The target is a DUF86 domain-containing protein from Methanomicrobiales.

Target sequence: MNQTDALDLLIQTDTYLQESKEWLLHSYQICSGIGKKSAYSIEEMDAFEALSSRFARSSDILIQQMFRTIGVVELEPGGSVLDRINRAEKMGYIESAHDVRTIREIRNTIVHEYQHSEIIQLFHDLLDTTPILLESIESTHAYIARYQEK

Starting nanobody, numbered sequentially along the chain: QVQLVESGGGLVQPGGSLRLSCAASGFTISRYTMGWFRQDPGKEREFVAALRGRGGETAYADSVKGRFTISRDNAKNTLYLQMNNPKPEDTAVYYCARLVRYSSGLNGFLAIYWGQGTQVTVSS

Structure prediction before any mutation:
Amino acid sequence: MNQTDALDLLIQTDTYLQESKEWLLHSYQICSGIGKKSAYSIEEMDAFEALSSRFARSSDILIQQMFRTIGVVELEPGGSVLDRINRAEKMGYIESAHDVRTIREIRNTIVHEYQHSEIIQLFHDLLDTTPILLESIESTHAYIARYQEK
Amino acid sequence: QVQLVESGGGLVQPGGSLRLSCAASGFTISRYTMGWFRQDPGKEREFVAALRGRGGETAYADSVKGRFTISRDNAKNTLYLQMNNPKPEDTAVYYCARLVRYSSGLNGFLAIYWGQGTQVTVSS
């Protein structure tokens, strides 16, 4: 991929990420109003399942697409997902590699089957971790402004 | 368990100074964005200042810029608000908060943990 194509992909990916962030924020606001409980009503379960889905989508765009594309633009196109997370911290577009690894672990729980006995803990983890995902999306967005200067 | 405990509030004369403290436990404040908000009775909480964990960037509301300074002591895990030249309109309950930034601008912060607040009264 040449540099022009990488810059175009970066801008497109950020557009998708910003759109997904709006839905993630919406679901987070609803679920944070419900709060942590030991049992949830059907409507509350639906709200948290929407949050789960939007968390996974935003996480994948950020970690799988955005970090990789930034690496391509910055001439570091290889590496594992963990290498890209570490680089994101090193370059300053996320606050903490540890926090982003936690985001990825929660995403993996969401996309791989989870037991009903663990769903309450997942919802609590989503409440704890979604603000960190929102922050990581925004800091990455602010970082790439350097490649969008007109 | 995350806890934020404010202290140092009280009565201060206009033109004087006061330093608010926020002792944090359950997390390391230098890794997260921290901030101060204030609230008059019957009003919504108003942003005062924020300090980013990484890089240490600061943001201030226009009404306090140049008079208030946000800082932290990482060894004590404590956030500060130095209030110089306070005015009667600075009278409020002051809250420490752990924040995340989700958008640009002063209203792009979410407070995810709050302290109980400390009263500051600036005599007229």

Nothing was measured in a lab, so every structure and outcome here is a computed prediction.

## Design 1: Arg54Gln

Arg54Gln, in the binder's CDR2, brought predicted binding down relative to the starting design. It replaced a positive side chain with a shorter, neutral one. Neither version settled into a reliable position on the target, so no contact could explain the drop.

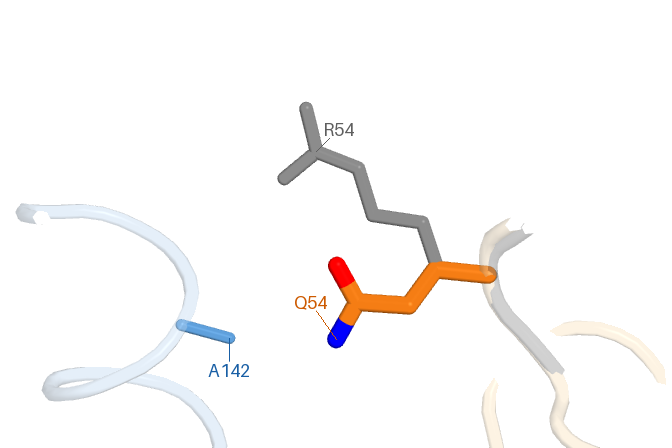
Arg54Gln near target Ala142, with the old binder laid onto the new pose, the old side chain in gray, the new one in orange and target residues in blue. These views use one predicted model apiece and draw its polar contacts as dashes; the text counts only contacts that most of the models share.

## Design 2: Leu99Lys

The takeaway for Leu99Lys, in CDR3, was that predicted binding deteriorated. A charged side chain took the place of a hydrophobic one, but placement on the target remained uncertain and the cause was unclear. The starting design was still the best so far.

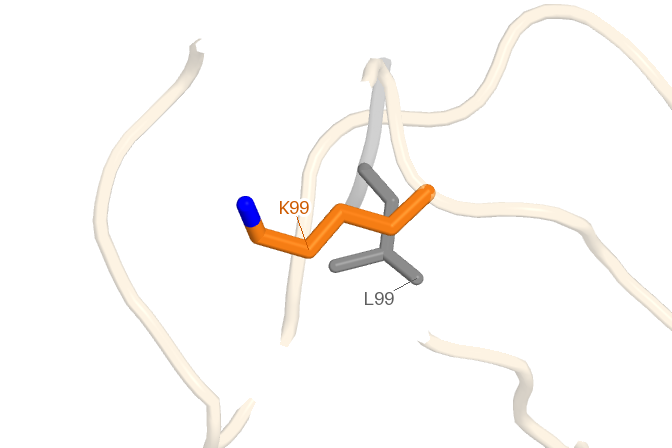
Leu99Lys, with no target residue close enough to be drawn.

## Design 3: Asn107Asp

The thing to know about Asn107Asp, also in CDR3, was that it strengthened the modelled interaction, and it was carried forward. The mutation added a negative charge with little change in shape. The binder could now be placed on the target, yet Asp107 made no consistent contact there, so any benefit was presumably indirect.

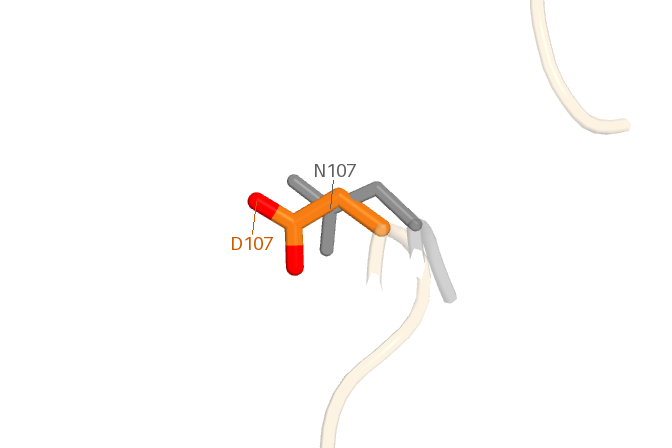
Asn107Asp, with no target residue near enough to show.

## Design 4: Arg54Ser

As a result of Arg54Ser, predicted affinity was lost. In the best design so far, binder Arg54 rested against Glu95 in a target loop, whereas the serine version had no dependable placement. Serine probably lacked the reach and positive charge that suited this acidic neighbor.

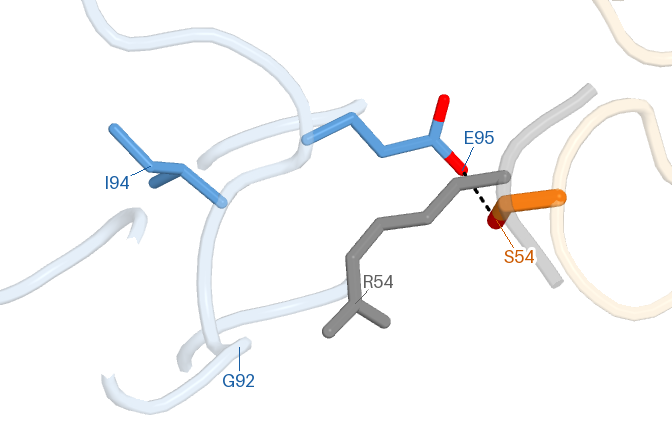
Arg54Ser beside target Gly92, Ile94 and Glu95.

## Design 5: Tyr102Arg

Tyr102Arg, in CDR3, was predicted to bind worse than the best design so far. Binder Tyr102 had made a backbone hydrogen bond to target Lys21 and packed against target Leu25, both in helical structure. With arginine, the binding position became uncertain. A positive charge may have been a poor match for a site flanked by leucine and lysine.

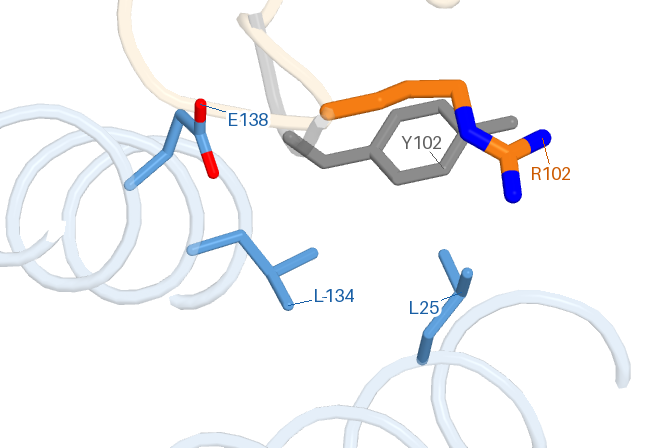
Tyr102Arg laid onto the earlier design's pose, with target Leu25, Leu134 and Glu138.

## Design 6: Tyr102Thr

Tyr102Thr on the binder sent predicted binding down against the best design so far. The contacts with target Lys21 and Leu25 gave way to an unresolved placement. Threonine, being small and partly polar, probably offered Leu25 too little hydrophobic surface. Tyrosine stayed.

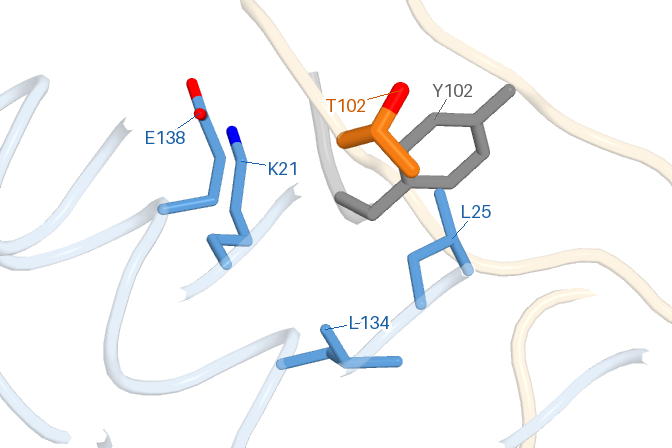
Tyr102Thr among target Lys21, Leu25, Leu134 and Glu138.

## Design 7: Tyr102Ile

For Tyr102Ile, the takeaway was improved predicted binding, making this the best design so far. Binder Ile102 kept the backbone hydrogen bond to target Lys21 and the packing against Leu25, and it also reached target Leu134. Isoleucine branches like threonine but is larger and wholly nonpolar, which suggested that the two leucines favored a compact hydrophobic partner.

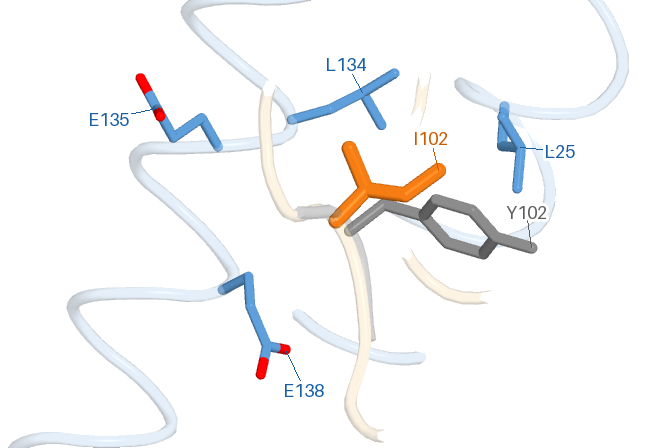
Tyr102Ile with target Leu25, Leu134, Glu135 and Glu138.

## Design 8: Val100Leu

What mattered about Val100Leu, in CDR3, was that it greatly weakened the modelled interaction. Binder Val100 had sat against Pro131 and Glu135 on a target helix, and with leucine the binder no longer docked reliably. Leucine is just one carbon larger but branches farther from the backbone, so the site probably demanded a particular shape as well as hydrophobicity. Valine was retained.

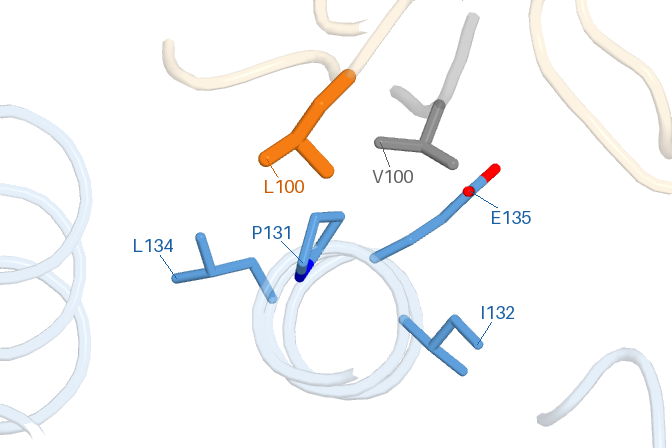
Val100Leu next to target Pro131, Ile132, Leu134 and Glu135.

## Design 9: Arg101His

With Arg101His, in CDR3, much of the predicted affinity was lost. Binder Arg101 had packed against target Glu138, while the histidine version had no clear binding position. Histidine is shorter and mostly neutral, so it may have been a poorer partner for the glutamate, although the original contact was not a salt bridge. Arginine stayed.

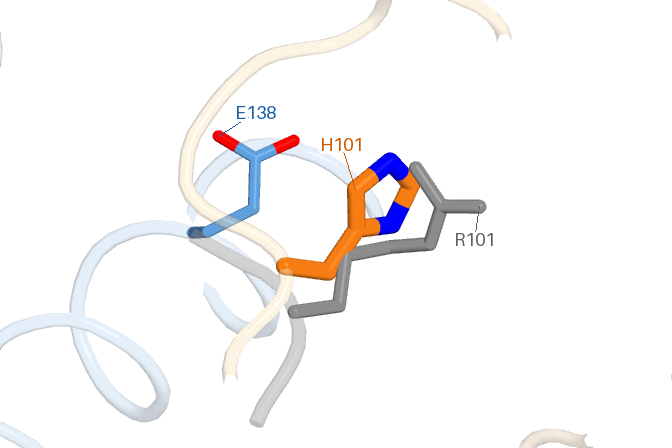
Arg101His beside target Glu138.

## Design 10: Ile102Trp

Ile102Trp came out far worse in predicted binding than the best design so far. Binder Ile102 had engaged target Lys21, Leu25 and Leu134, but the tryptophan version could not be placed with confidence. Tyrosine's single ring had been tolerated here, so the larger double ring probably exceeded the available room. Isoleucine remained.

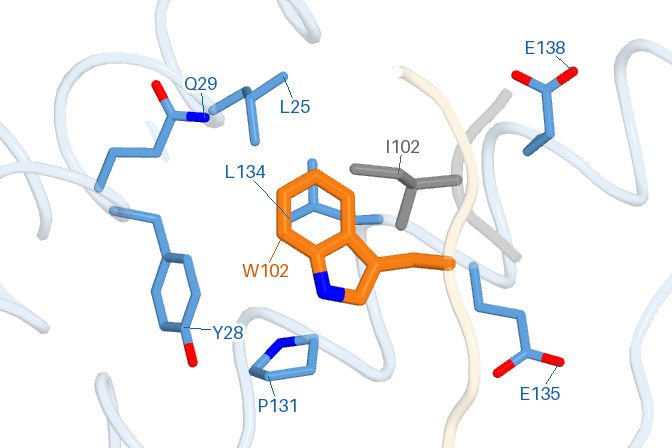
Ile102Trp surrounded by target Leu25, Tyr28, Gln29, Pro131, Leu134, Glu135 and Glu138.

## Design 11: Arg54Gly

Arg54Gly on the binder lowered predicted binding relative to the best design so far. By this stage, Arg54 held target Glu95 through packing, a salt bridge and a hydrogen bond to its backbone. Glycine, which has no side chain, made no lasting contact. Losing that hold on the loop was the likely cost.

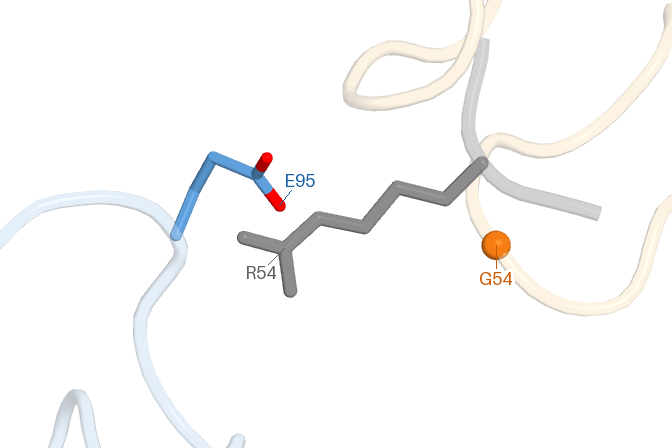
Arg54Gly near target Glu95.

## Design 12: Ser104Thr

The takeaway for Ser104Thr, in CDR3, was a sharp deterioration in predicted binding, so serine was kept. Binder Ser104 had only grazed target Glu138, whereas Thr104 formed a backbone hydrogen bond to it. These contacts did not explain the loss, and they showed that an added hydrogen bond need not improve a design.

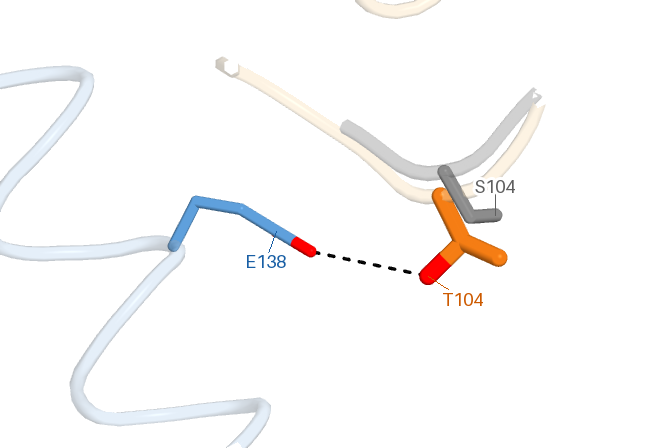
Ser104Thr alongside target Glu138.

## Design 13: Arg54Tyr

The main point about Arg54Tyr was that it severely weakened the modelled interaction. The binder went from gripping target Glu95 to having no trustworthy placement. Tyrosine is large and can donate a hydrogen bond, but its rigid, neutral ring apparently could not stand in for arginine's flexible, charged chain.

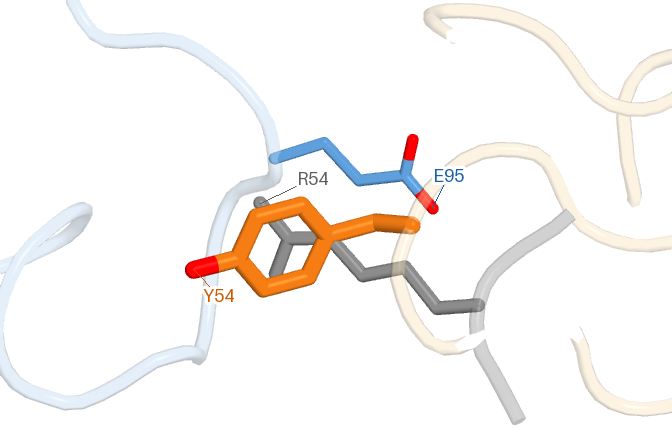
Arg54Tyr with target Glu95.

## Design 14: Arg54Ile

As a result of Arg54Ile, predicted affinity fell, and arginine was again retained. Binder Ile54 just brushed target Glu95, without the salt bridge or hydrogen bond. Like glutamine, serine, glycine and tyrosine before it, isoleucine lacked a positive charge, which supported the inference that this loop favored a long, basic side chain.

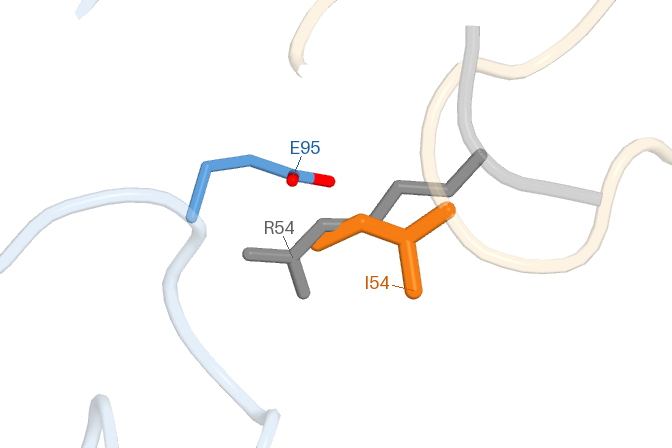
Arg54Ile next to target Glu95.

## Design 15: Ile112Tyr

Ile112Tyr, in CDR3, was predicted to bind far better than the best design so far, and it was kept. Both residues packed against target Pro131, but the neighboring binder Tyr113 gained a hydrogen bond to target Asp128. Aromatic rings often stack well on proline, so Tyr112 may have seated this end of the loop more snugly and brought Tyr113 within reach.

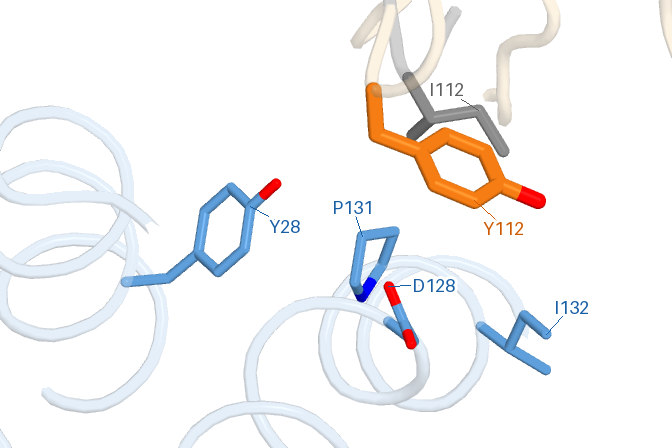
Ile112Tyr among target Tyr28, Asp128, Pro131 and Ile132.

## The overall best design

Design 15 was the overall best, carrying Asn107Asp + Tyr102Ile + Ile112Tyr. It had a confidently modelled interface and far better predicted binding than the starting nanobody.

Final sequence: QVQLVESGGGLVQPGGSLRLSCAASGFTISRYTMGWFRQDPGKEREFVAALRGRGGETAYADSVKGRFTISRDNAKNTLYLQMNNPKPEDTAVYYCARLVRISSGLDGFLAYYWGQGTQVTVSS

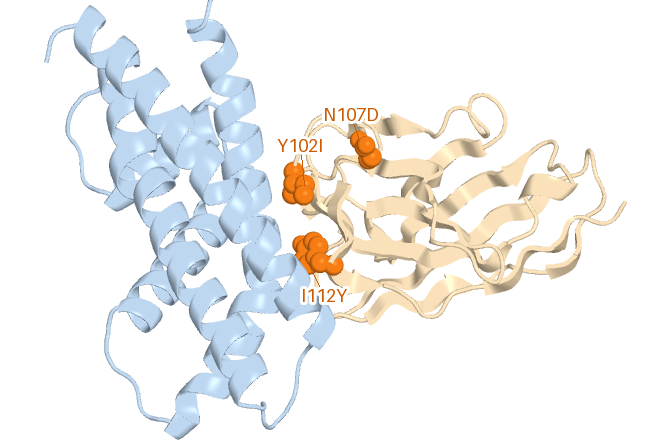
The whole final complex, with the target in pale blue, the binder in pale orange and the side chains that differ from the start as orange spheres.

## What this target wanted from a binder

The predictions favored a largely hydrophobic CDR3 surface against the target's helices. Binder Val100 packed against target Pro131 and Glu135, while Ile102 met Leu25 and Leu134 and made a backbone hydrogen bond to Lys21. Both positions suited compact, branched, nonpolar side chains. Position 112 favored aromatic tyrosine against target Pro131. Binder Leu110 covered target Tyr28 and Pro131, and binder Tyr113 hydrogen-bonded to target Asp128, though neither was varied.

At the target's acidic loop, the predictions favored arginine in CDR2. In the final model, binder Arg52, also never varied, formed the salt bridge to Glu95, while Arg54 packed against Glu95 and hydrogen-bonded to the backbones of Ile94 and Glu95. Binder Arg101, Ser104 and Asp107 were also preferred to the one alternative seen for each, though none was among the final interface's main contacts.

The predictions argued against neutral replacements for Arg54, against charged, small polar or oversized residues at 102, and against lysine at 99. They also called for caution with seemingly conservative mutations in CDR3, since Val100Leu, Arg101His and Ser104Thr each carried a large predicted cost.